Student: The target is a PIN domain protein from Selenomonadales, with this sequence: MKIIDANVILRYLTNDVPDQAKRVEKLLEKVEAGDEDVFLPDIILADIIWILEGYYKQPRERIRDWITTLLSLRGLKFSDKNIALDALDIYVDKGIDWSDAFTASQMINRGIAEIYSFDKHFDRIANITRVEPLGDQA

The starting minibinder is: PPRDAESEEEYDEAFKKVLSAARRVVRERVRRRGGDDDDDDSDEERAVRSLLVLFALAYLRYFIDR

Predicted complex (target, then binder):
């Protein structure tokens, strides 16, 4: 089993170096066939999404389609694919950035209802309660 | 490719139906942890699903290259 880095995935998608993109295409075919096992770390997935949205200006629905397909590859391993898929739906449907969407998905999966945060974007998520620190008045 | 507006509209709708089917397949596979249910599938069914997944992957490249 090997780790797969963000730049390998992005090389395939952008095709800006066609020779390298072709080599990644063959790697992904092996991964789908079950002939190669790769692990995608949570933080690398976050990097990929951040770069696709911020640098490449891709719409969130397209990013969801791409990441869902990547996670479906037979030989691709991830910490919890169900958490990631639910997070992708939050990311698209609620317009919340990836780190917060993934956190919300983890909270829901683990039965954690409350989060300390100054970020009002969490108020968009059902079943999650945002709590601001009260300081000395608690 | 279609030569008139009605044929282009039907072509676009057929393409959208294929993509919708691909989305359903990839999402269900993710929910089953990438094929943990392989024992229930024939070799032919598994091969068809693999082709659909690889098609979906190639489709995303087309979007980025545009």

Where do they meet?

Tutor: Binder helix 1 lies along target T68, S72 and L85, with salt bridges to nearby acidic residues. Helix 2 covers a more hydrophobic patch around target Y12, L13 and W66. These structures, and every verdict on whether binding rises, falls or holds, are computed rather than measured.

Student: What does R29K/V30F/L57A do to the binder?

Tutor: Predicted binding is reduced. Originally, binder R29 pairs with target E32, V30 sits against target L71 and L85, and L57 touches target Y12, L28 and T69. The mutant cannot be placed reliably, and no single mutation can be blamed.

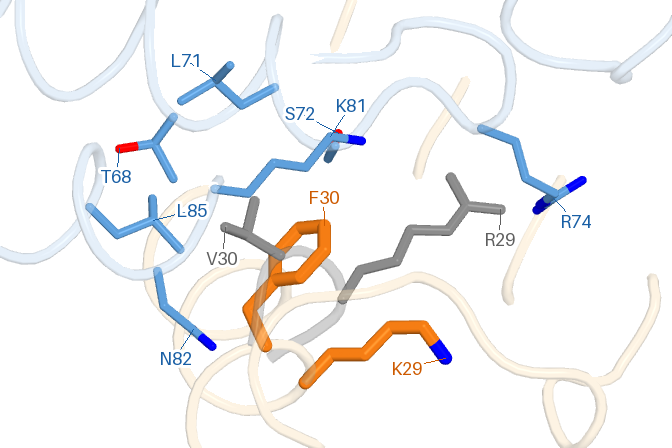
V30F and R29K near target L71, S72 and L85, with old side chains gray, new ones orange and target residues blue. These views use one predicted model apiece and draw its polar contacts as dashes; some don't hold up in repeat predictions, and the text doesn't count them.

Student: And V30P/A56D/L60V?

Tutor: It is expected to hurt, and its binding mode is uncertain. Proline may disturb helix 1, aspartate puts a charge near target T69, and valine may shorten the reach that binder L60 has to target D65 and W66.

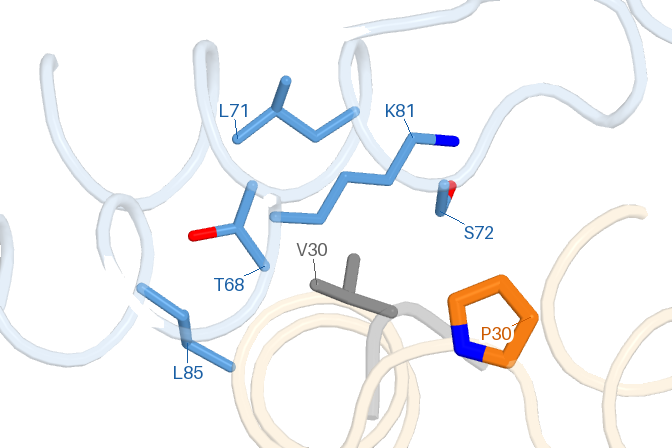
V30P overlaid on the parent pose, near target L71 and L85.

Student: What about R31W/L57W?

Tutor: That is a predicted loss. Binder R31 hydrogen-bonds to target N82 and forms a salt bridge with target D86, which tryptophan cannot do. Tryptophan may also crowd binder position 57, though there is no dependable model to check.

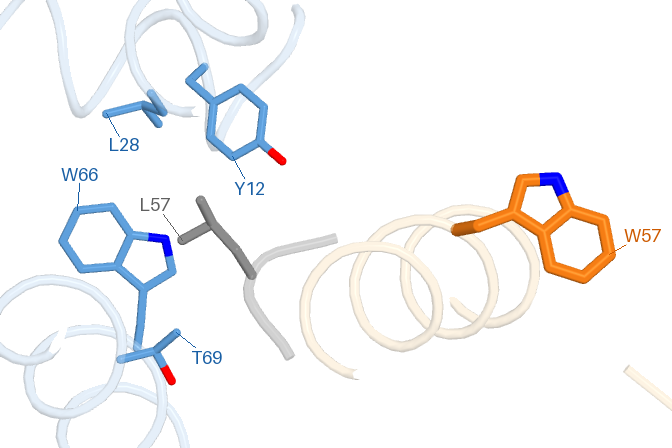
L57W overlaid on the parent pose, near target Y12, L28, W66 and T69.

Student: How does R23G/R61Q/F63L fare?

Tutor: Predicted binding is essentially unchanged, so the start remains the parent sequence. Salt bridges to target D65 and E25 disappear, but binder Q61 keeps the hydrogen bond to target Y12's backbone, and L63 still meets target R62. Opposing effects may cancel.

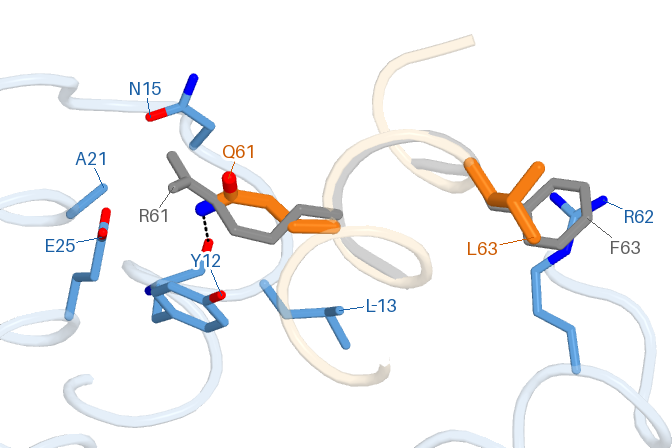
R61Q and F63L with target Y12, E25 and R62.

Student: And R23G alone?

Tutor: Predicted affinity is higher, and this becomes the parent sequence. Glycine gives up the salt bridge to target D65, while binder L57 gains contact with target L70 and L73. Removing the long side chain perhaps lets the helices settle better.

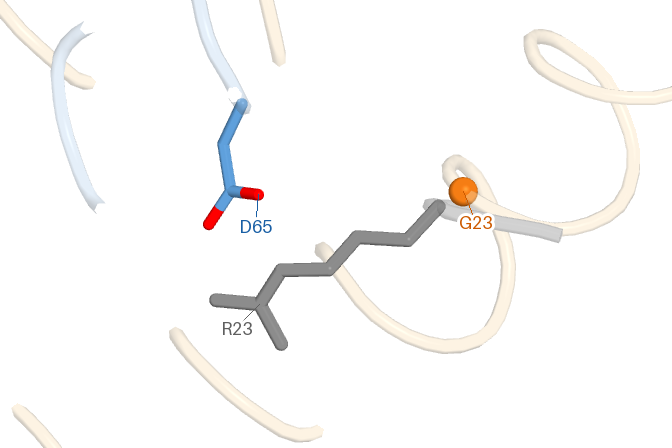
R23G beside target D65.

Student: What happens with G34D?

Tutor: There is a large predicted loss. Binder G34 has no consistent contact with the target and the mutant's placement is uncertain, so the contacts offer no explanation.

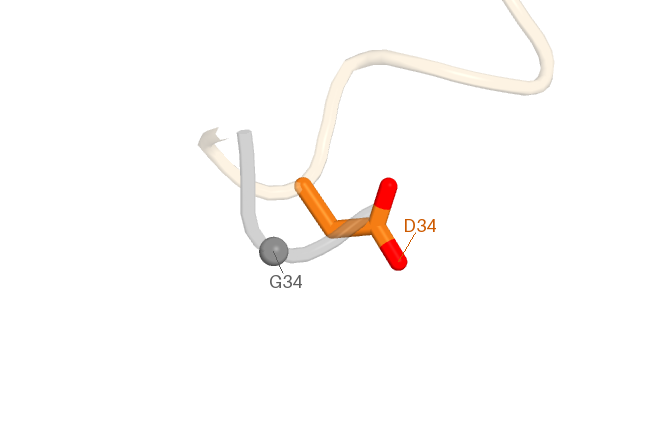
G34D, with no target residue close enough to show.

Student: What about F63L on this parent?

Tutor: Predicted binding is sharply reduced. Leucine still touches target R62 and adds a backbone hydrogen bond, but binder L57 loses contact with target L28 and L70 and its hydrogen bond to target W66. The ring may help position helix 2.

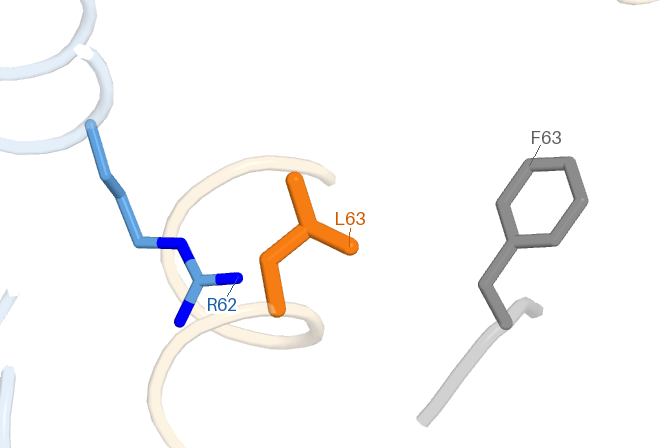
F63L beside target R62, with the old binder overlaid on the new pose.

Student: And R61Q by itself?

Tutor: It is expected to hurt badly. Binder R61 rests on target Y12 and L13 and hydrogen-bonds to that tyrosine's backbone. With glutamine no reliable complex emerges, although it kept those contacts in the earlier triple mutant, so the cause is unclear.

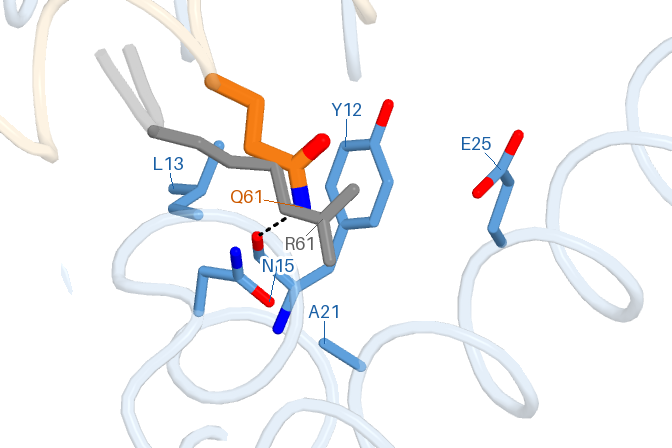
R61Q near target Y12, L13 and E25.

Student: What does L57A/A58V do?

Tutor: Predicted affinity is much lower, with no trustworthy placement. Alanine probably cannot fill the space binder L57 occupies among target L28, W66, L70 and L73. Valine might also disturb binder A58's backbone hydrogen bond to target Y12.

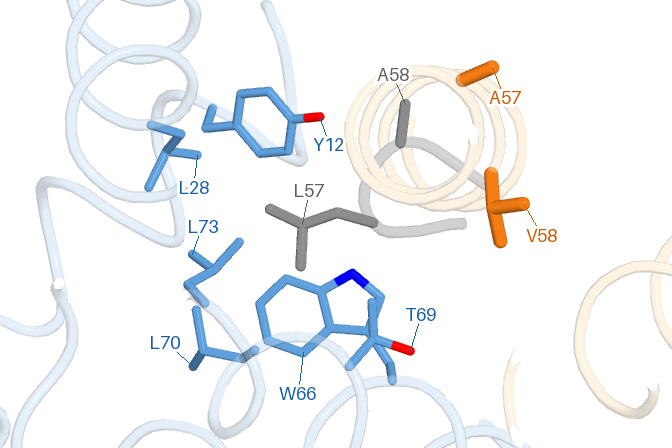
L57A and A58V overlaid on the parent pose, near target Y12, W66 and L73.

Student: How about V26A/R61Q?

Tutor: The pair gives a predicted gain, and both join the parent sequence. Binder V26 touched target T69 and S72, whereas A26 meets target T68; Q61 keeps arginine's contacts with target Y12 and L13. Since R61Q alone fares poorly, V26A makes the difference here, perhaps by letting helix 1 fit more easily.

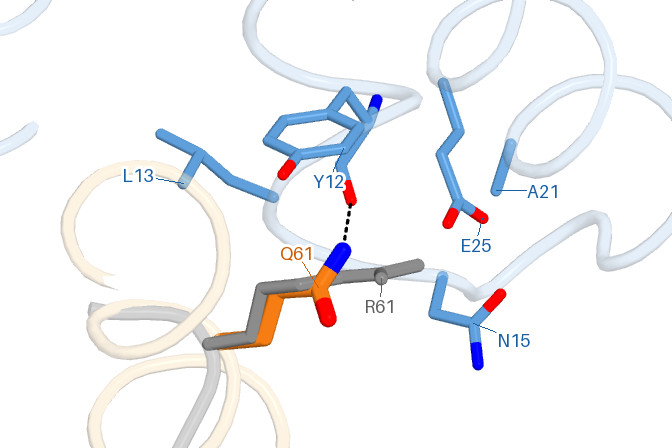
R61Q with target Y12, L13 and N15.

Student: And K16D/V30I/D65N?

Tutor: Predicted binding is improved, and all three carry forward. Binder position 16, previously unengaged, forms a salt bridge with target R62. Binder I30 keeps valine's partners, while N65 hydrogen-bonds to the backbone of target L13 and T14, which aspartate only grazed. An amide can donate such bonds where a carboxylate cannot, but the credit cannot be divided.

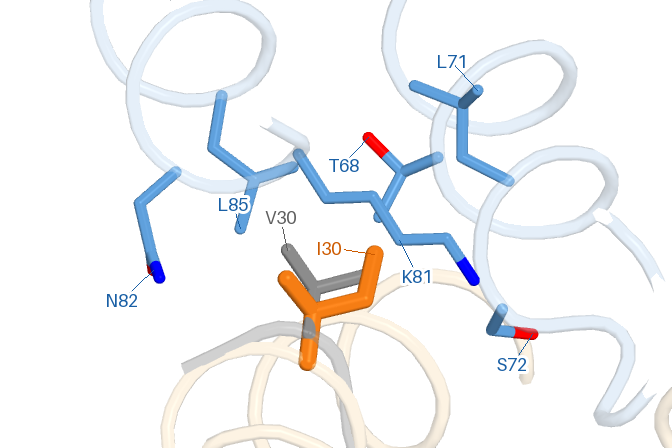
V30I among target L71, S72, K81 and L85.

Student: What does E28K change?

Tutor: Predicted binding stays about the same, and the parent sequence stands. Neither side chain steadily engages the target, which may be why reversing the charge matters little.

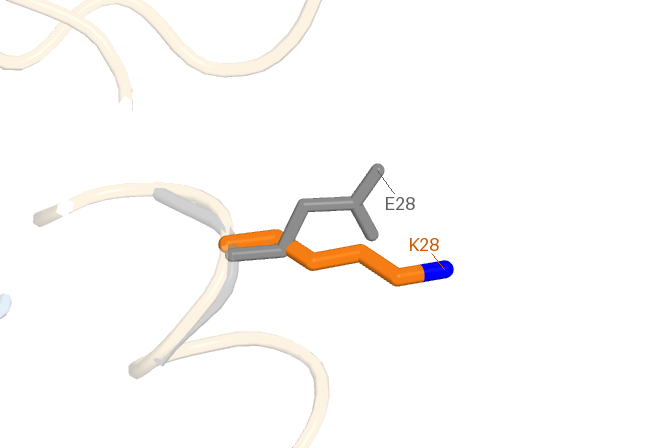
E28K, with no target residue near enough to draw.

Student: What about P2K/L19I/G34D?

Tutor: This design is expected to help and becomes the parent sequence. Binder L19 touched target R62, and I19 reaches target D65 too. Binder positions 2 and 34 remain unengaged. The added contact may contribute, but it is not isolated, and the contacts do not show why G34D is now tolerated.

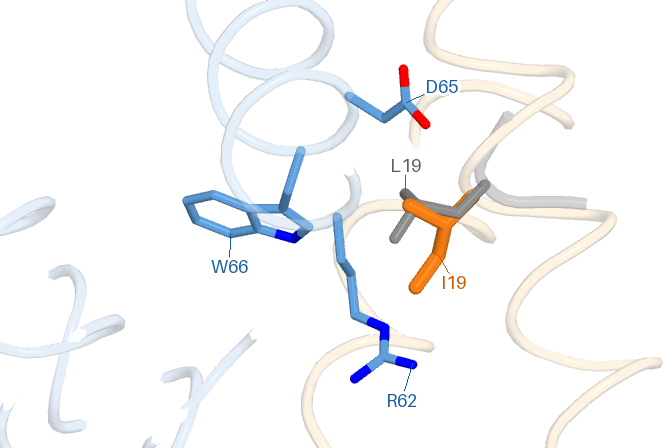
L19I near target R62, D65 and W66.

Student: How does D40E/F63L do?

Tutor: Predicted affinity falls steeply. Binder position 40, in a loop, engages nothing on the target either way. Binder L63 stays on target R62, but I19 loses target R62 and D65, and I64 loses target T14.

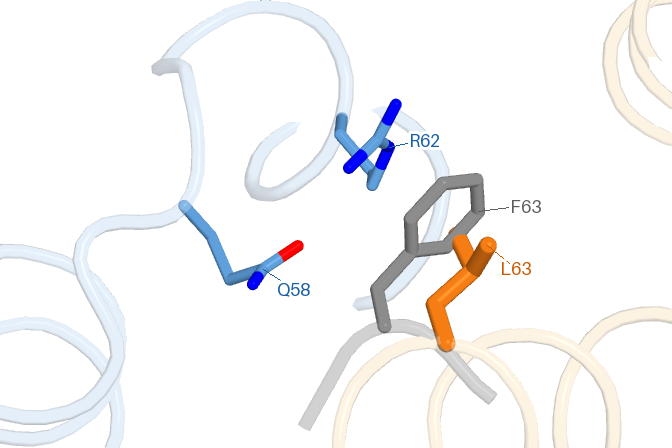
F63L, from D40E/F63L, beside target Q58 and R62.

Student: And S7E/F63L?

Tutor: That is another large predicted loss. Binder position 7 stays off the interface and L63 keeps target R62, while I19 loses that arginine and I64 loses target T14 and Q58.

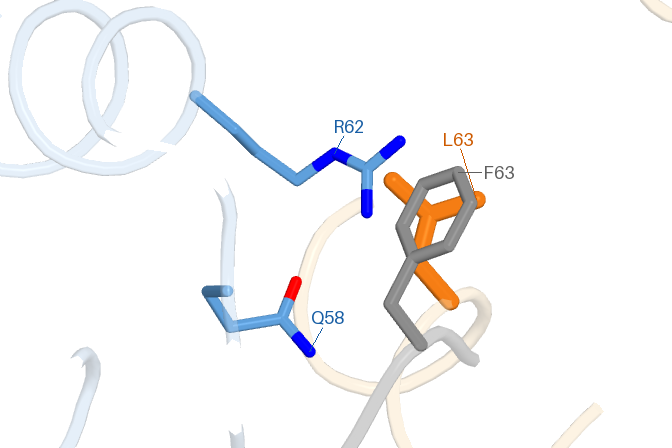
F63L, from S7E/F63L, beside target Q58 and R62.

Student: What does F63L alone do to the current parent?

Tutor: Predicted binding is greatly reduced, so this mutation could account for both preceding results. Leucine still touches target R62, but binder D16 loses its salt bridge there, and I19 loses target R62 and D65. The flat ring plausibly holds the arginine where those partners can reach it.

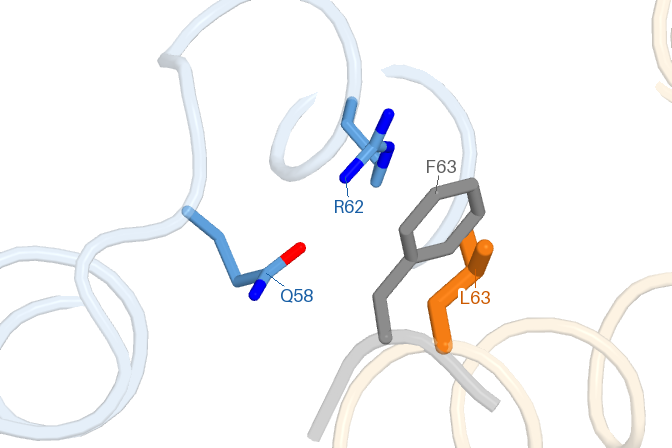
F63L alone, beside target Q58 and R62.

Student: Which design is best overall?

Tutor: The one carrying P2K/K16D/L19I/R23G/V26A/V30I/G34D/R61Q/D65N. Its predicted binding is far better than the start's, and its interface is modelled with confidence. Its sequence is: PKRDAESEEEYDEAFDKVISAAGRVARERIRRRDGDDDDDDSDEERAVRSLLVLFALAYLQYFINR

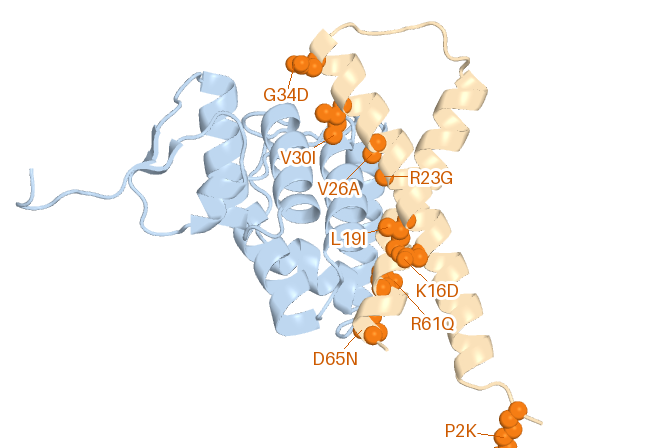
The final complex, with the target pale blue, the binder pale orange and side chains that differ from the start as orange spheres.

Student: So what does this target want from a binder?

Tutor: The predictions favor a hydrophobic center on helix 2: binder L57 against target W66, L70 and L73, and L60 against target L13 and W66. They favor surrounding target R62 with the binder's aromatic F63, acidic D16 and aliphatic I19, with the clearest evidence for phenylalanine.

On helix 1 they favor small residues at 23 and 26 and a branched aliphatic one at 30. Binder R27, R29 and R31 keep salt bridges to target D89, E32 and D86, though none is tested alone. Amides at binder 61 and 65 suit the target backbone at Y12 and L13, but Q61 appears in improved designs only alongside A26.

They argue against leucine at binder 63 and, from combined mutations only, against alanine or tryptophan at 57 and phenylalanine or proline at 30.